Student: A tyrosine sits on a helix of this target, a DUF4398 domain-containing protein from Pseudomonadota, amid acidic and basic neighbors. How does a minibinder meet such a site?

The target sequence is: MPTLLLVMSFSVAACDGGLKSPSDVFLIPKDQIEAITKQANFGDVDAVKRLIAHYEASPENDAIAEEWRAKARALGDAQELYYFAKRQFTGAIIETESAKKREMLMGALKAAEQSLSSREDASTKQLIEEITRSLNNI

The starting binder is: SKLLEELVDEAVSEHAADGVSEEDKKEVKKKTYEKFSKILGDDDEEDLDEENRIYEIMDKRYNVRKYVRKLLKEIAAQ

In silico complex, binder last:
């Protein structure tokens, strides 16, 4: 079937620049950063998530990455809300001051519930149970 | 796990000032690994799609970096 061979050849040509790794999906060429940032500022969640990964790669950009994480959460992205809840929960486990620990667990719970409301997810349900258990054991 | 050990090594290399002794680096690595080996879970991302795997790695790196910075700051204050 000659049509199948043409499709395979076209697929190889469409790979046009080399092998992609998971990291390469989030790399932003220097001359594209301004355009992607503009898209993110207009509420394009995929652009926001590209910027998060781009800036997180270097620890010196942690503050910038966190600003874009906050934007993704404000846009209601379930994945970013889930991981924010995980980070707050992990911080709460480490925290020794009960009042601060409770504050972090409450913030984690709010974010996990927001995530679950937009995306049904077993891991998010389990995280909510763990947060709740930790709140009850303070 | 191998990923957690790599992330801890990376974070210490990224954040330790030139004056930090090798003994202090080893202690920071040990404390960080012990702290997170129970908490972060280390499995098992083989079945995750690429985006979820990337997010798991970023989440672990975030927590490890934050704790390493805390420990190095405490050492500098001694």
């Amino acid at each position: 079937m000659p049509t199948l061979l043409l499709v395979m050849s076209f697929s190889v040509a469409a790979c046009d620049g080399g092998l992609k790794s998971p990291s390469d999906v989030f790399l932003i060429p220097k001359d594209q950063i301004e355009a992607i940032t503009k898209q993110a500022n207009f509420g394009d969640v995929d652009a926001v998530k590209r910027l998060i990964a781009h800036y997180e790669a270097s620890p010196e950009n942690d503050a910038i990455a966190e600003e874009w994480r906050a934007k993704a959460r404000a846009l209601g992205d379930a994945q970013e809300l889930y991981y924010f809840a995980k980070r707050q929960f992990t911080g709460a486990i480490i925290e020794t001051e009960s009042a601060k620990k409770r504050e972090m667990l409450m913030g984690a719970l709010k974010a996990a519930e927001q995530s679950l409301s937009s995306r049904e997810d077993a891991s998010t349900k389990q995280l909510i149970e763990e947060i709740t258990r930790s709140l009850n054991n303070i | 796990s191998k990923l957690l050990e790599e992330l801890v090594d990376e974070a210490v290399s990224e954040h330790a000032a030139d004056g930090v002794s090798e003994e202090d680096k080893k202690e920071v690595k040990k404390k960080t690994y012990e702290k997170f080996s129970k908490i972060l879970g280390d499995d098992d991302e083989e079945d995750l799609d690429e985006e979820n795997r990337i997010y798991e790695i970023m989440d672990k790196r975030y927590n490890v970096r934050k704790y390493v910075r805390k420990l190095l700051k405490e050492i500098a204050a001694q």

Tutor: That tyrosine, Y83, meets Y55, E56 and D59 on the binder's third helix. Binder helix 2 lies against target T90, I93 and I94, and helix 1 reaches target P59. Every structure and outcome here is a model's prediction, untested by experiment. Each variant is compared with its parent, the best design so far.

Student: Binder F36 rests on target T90 and I94, and binder M58 on target A53 and E56. What do F36Y and M58Y do together?

Tutor: Predicted binding is far weaker, and no reliable pose emerges. Either tyrosine may fit poorly, but their effects cannot be separated.

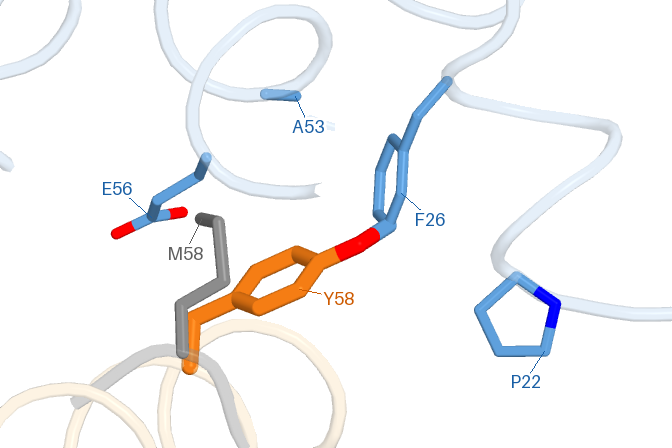
M58Y beside target P22, F26, A53 and E56, with the old side chain gray, the new one orange and target residues blue. In every panel, a dashed line is a polar contact in that particular model; the text counts only contacts that most of the models share.

Student: Binder N52 hydrogen-bonds to target Q79, and binder R61 forms a salt bridge with target E56. What about N52Y with R61L?

Tutor: Predicted affinity is much lower. The binder cannot be placed with confidence. Leucine cannot form that bridge, though the bulkier tyrosine could also be responsible.

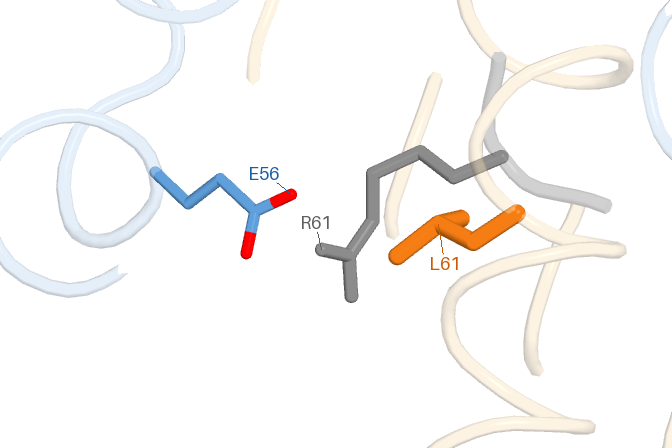
R61L beside target E56.

Student: Binder Y55 touches target K49, Q79, E80 and Y83, hydrogen-bonding to E80. How does Y55T fare?

Tutor: It underperforms badly in silico, leaving the pose uncertain. Threonine is probably too short to span those residues.

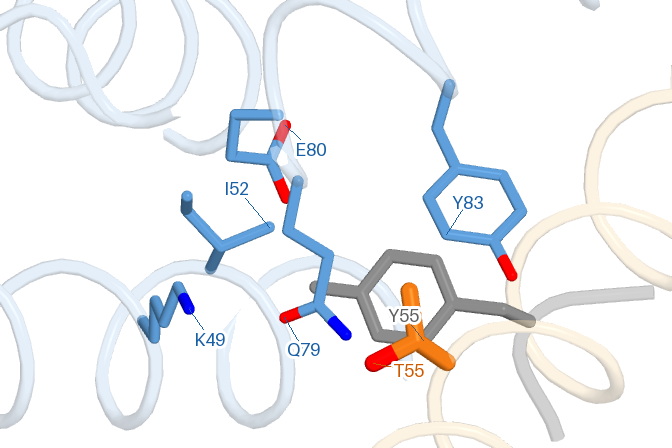
Y55T among target K49, I52, Q79, E80 and Y83.

Student: The binder's E56 leans on and hydrogen-bonds to target Y83, and pairs with target K86. And E56D?

Tutor: The swap is predicted to weaken binding. Aspartate keeps the K86 bridge but loses Y83, presumably for lack of reach. The pose shifts, and a new backbone hydrogen bond between binder N52 and Y83 apparently cannot compensate.

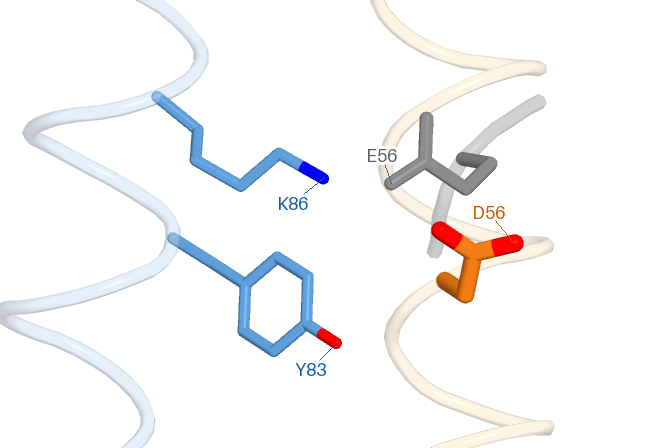
Binder E56D with target Y83 and K86.

Student: Binder R69, on helix 3, pairs with target D62. What happens with R69G?

Tutor: Predicted affinity is lower. The bridge disappears, the binder moves, and its Y67 leaves target I94. Both the lost charge and glycine's tendency to loosen helices could matter.

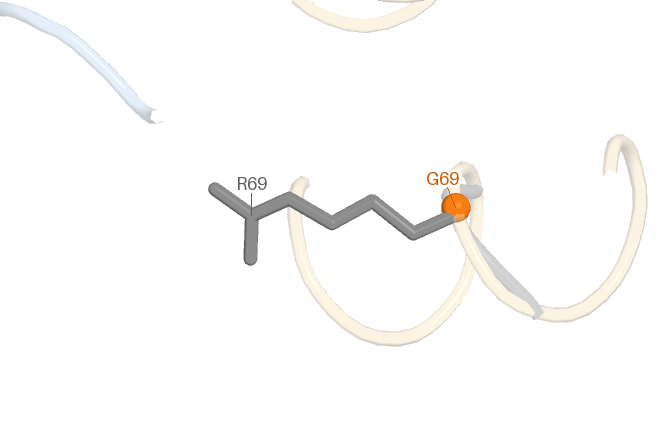
Binder R69G, with the old binder overlaid on the new pose.

Student: Binder E51 pairs with target K49 and touches Q79. What if E51R comes with R69K, at that D62 bridge?

Tutor: This variant is inferior by the score. In a shifted pose, binder K69 keeps the bridge, while R51 has only a backbone hydrogen bond with target Q79. Reversing the charge near K49 is a plausible cause, though it is not isolated.

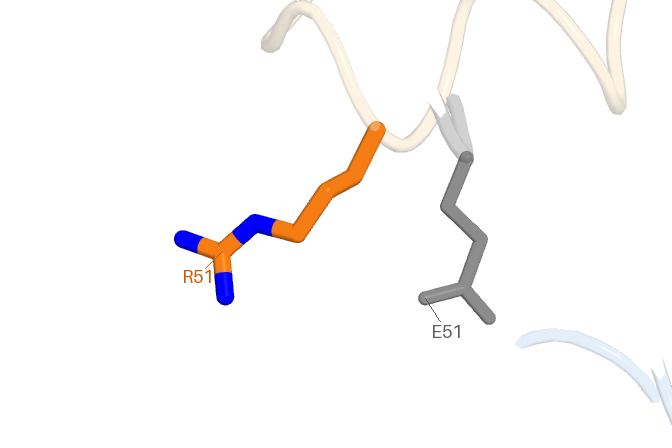
E51R, with the old binder overlaid on the new pose.

Student: What about F36Q, where the binder's ring touches target T90 and I94?

Tutor: Predicted binding is essentially unchanged. Glutamine finds no lasting contact, and binder I39, N63 and Y67 lose packing as the pose moves. The contacts don't explain this tolerance.

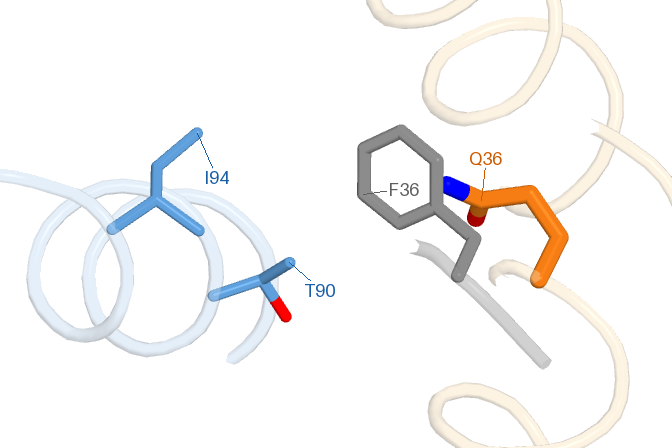
F36Q near target T90 and I94.

Student: And Y55S, replacing the binder's ring amid target K49, Q79, E80 and Y83?

Tutor: It is predicted to weaken binding greatly, with no dependable pose. Serine and threonine both offer a hydroxyl, so tyrosine's reach and aromatic surface seem to be what count.

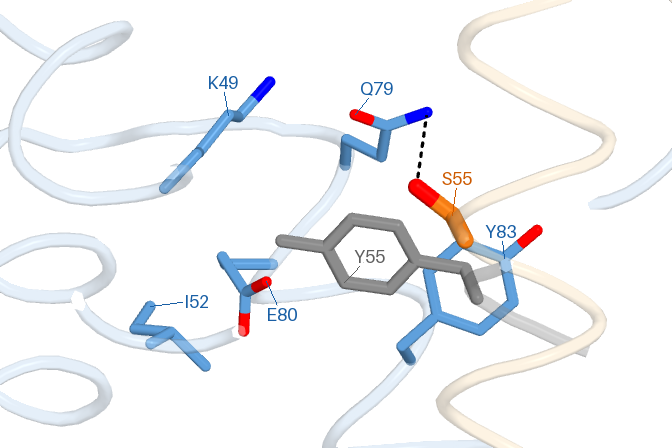
Y55S among target K49, I52, Q79, E80 and Y83.

Student: Binder M58 lies against target A53 and E56. What does M58R do?

Tutor: Predicted binding is stronger, and this becomes the parent. Arginine keeps those contacts, reaches target F26 and forms a salt bridge with target E56, probably benefiting from a long stem with a charged tip. The pose shifts: binder D59 gains target R87 and binder Y62 gains target R69, while binder E51 and R65 lose their bridges and F36 leaves target T90.

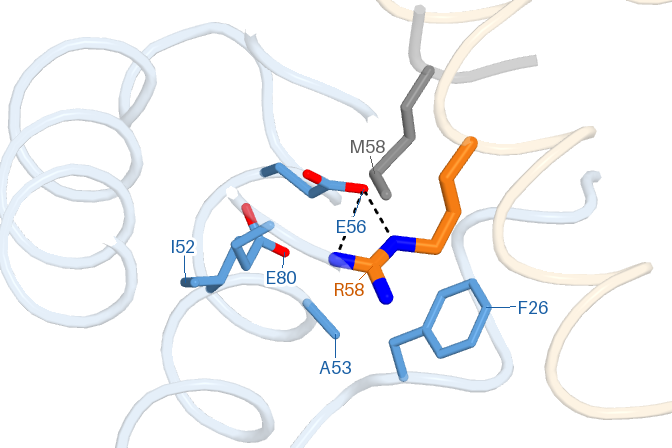
M58R among target F26, I52, A53, E56 and E80.

Student: Binder N63 sits against target T90. How about N63H?

Tutor: It underperforms the parent in silico. Histidine adds target R87, and binder E10 reaches target P22 and S23, but binder F36 and Y62 lose target I94 and R69, respectively. Those losses may outweigh the gains.

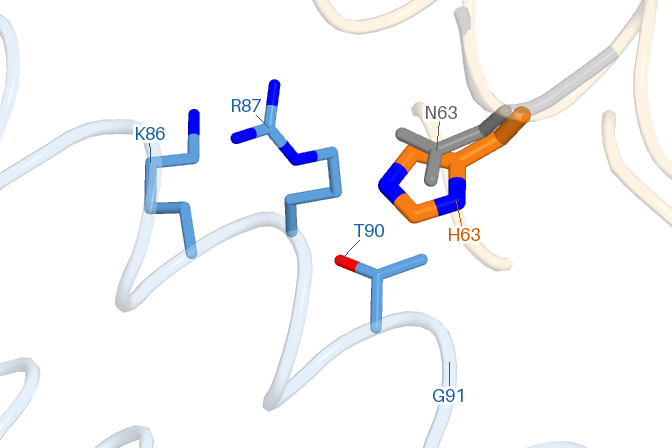
N63H near target K86, R87, T90 and G91.

Student: Binder E14 touches target P59, and binder R58 meets target F26, A53 and E56. What follows from E14K with R58H?

Tutor: Predicted affinity is far lower, and no trustworthy pose remains. Short, mostly neutral histidine probably replaces arginine poorly, but the charge reversal on helix 1 may contribute.

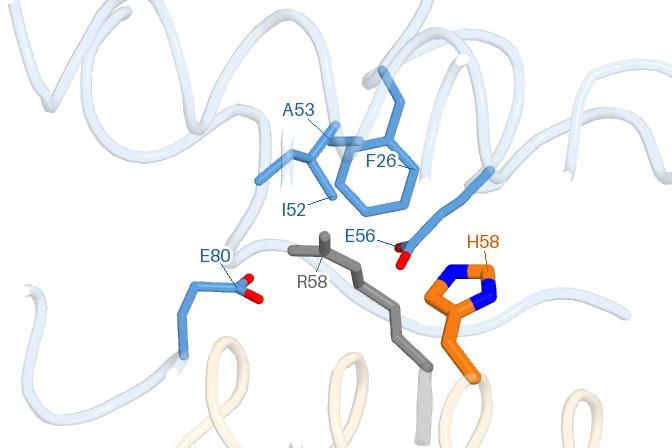
R58H among target F26, I52, A53, E56 and E80.

Student: Binder L40, on helix 2, has no persistent contact with the target. What does L40F do?

Tutor: It is predicted to strengthen binding, and joins M58R in the parent. Phenylalanine makes no lasting contact either, so the interface offers no direct explanation. The pose shifts, perhaps through altered packing within the binder.

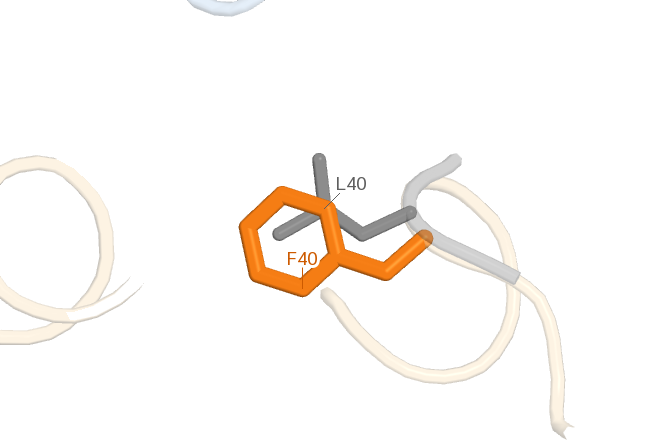
L40F on the binder.

Student: Binder R58 now touches target A53 and pairs with target E56, while binder N63 touches T90. What about R58M with N63V?

Tutor: The pair is far inferior by the score. Methionine touches A53 and E56 without a bridge, and valine touches target R87 and T90. Binder E51 and N52 gain contacts in a shifted pose, but Y55 loses target E80. Losing arginine probably hurts, given its earlier benefit, though valine may too.

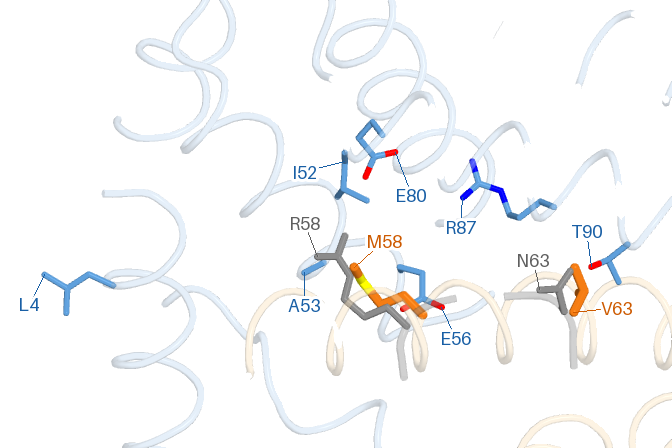
R58M and N63V with target residues including A53, E56, R87 and T90.

Student: Binder H15 rests on target P59, and E45, in a binder loop, has no stable target partner. How do H15I and E45L fare?

Tutor: They outperform the parent in silico, and both are carried forward. Isoleucine stays on P59, plausibly suiting its nonpolar ring. As the pose adjusts, binder R65 pairs with target D62, and binder R69 hydrogen-bonds to the P59 backbone. Neither swap can be credited alone.

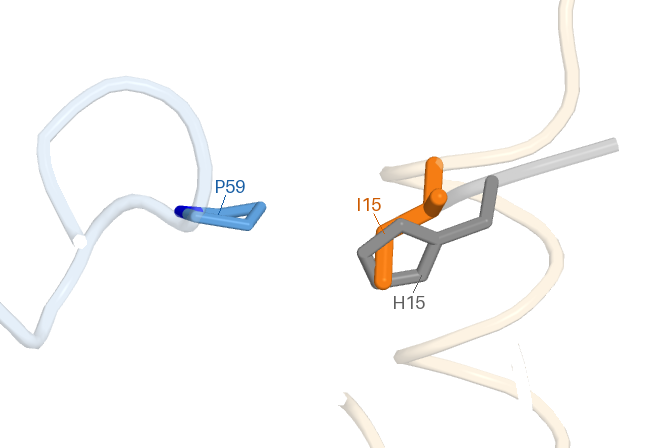
H15I beside target P59.

Student: Binder R58 lies against target A53 and E56, bridging to the latter. And R58K?

Tutor: Predicted binding is much weaker. Lysine keeps the bridge and trades A53 for target F26, but the pose moves and binder R61 loses its own bridge to E56. Charge alone seems insufficient; arginine's broad tip may help organize this cluster.

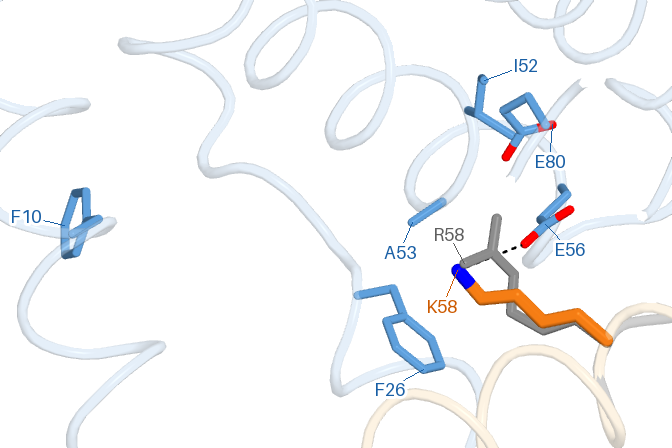
R58K among target F10, F26, I52, A53, E56 and E80.

Student: Binder R61 pairs with target E56, and binder N63 touches target T90. What about R61I with N63D?

Tutor: Together they are predicted to weaken binding sharply. Isoleucine only grazes target S23 and F26, and aspartate has no regular partner. The binder shifts, its E10 gaining target S21 and P22 while helix 2 loses packing on I93 and I94. The missing bridge may matter, but neither swap is isolated.

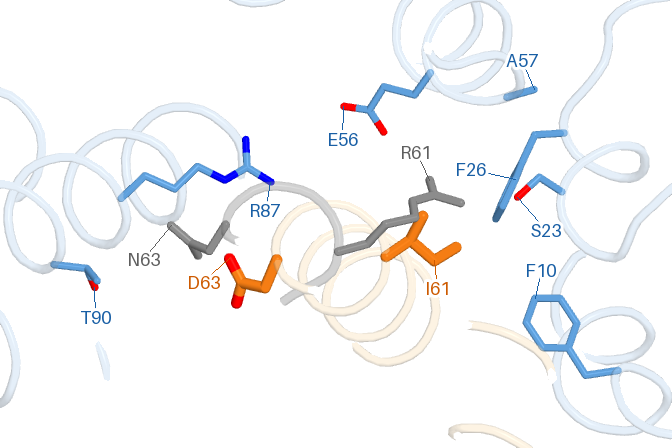
R61I and N63D with target residues including S23, F26, E56 and T90.

Student: Which design is best overall?

Tutor: The one carrying M58R, L40F, H15I and E45L, with a confidently modelled interface and far higher predicted affinity than the start.

Its sequence is: SKLLEELVDEAVSEIAADGVSEEDKKEVKKKTYEKFSKIFGDDDLEDLDEENRIYEIRDKRYNVRKYVRKLLKEIAAQ

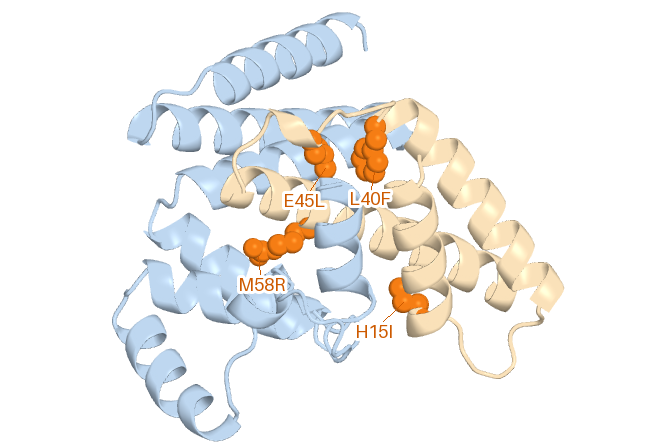
The final complex, with the target pale blue, the binder pale orange and side chains that differ from the start as orange spheres.

Student: So what does this target want from a binder?

Tutor: The predictions favor an interface carried by binder helix 3: tyrosine at 55 against target Q79, E80 and Y83, glutamate at 56 reaching target Y83 and K86, arginine at 58 for target E56, and a positive side chain at 69 for target D62. Binder R61 looks worth keeping, though that evidence comes only from paired swaps. They also favor phenylalanine at 40, and isoleucine at 15 together with leucine at 45, while 36 tolerates glutamine. They argue against small residues at 55, a shorter acid at 56, lysine at 58, histidine at 63 and glycine at 69.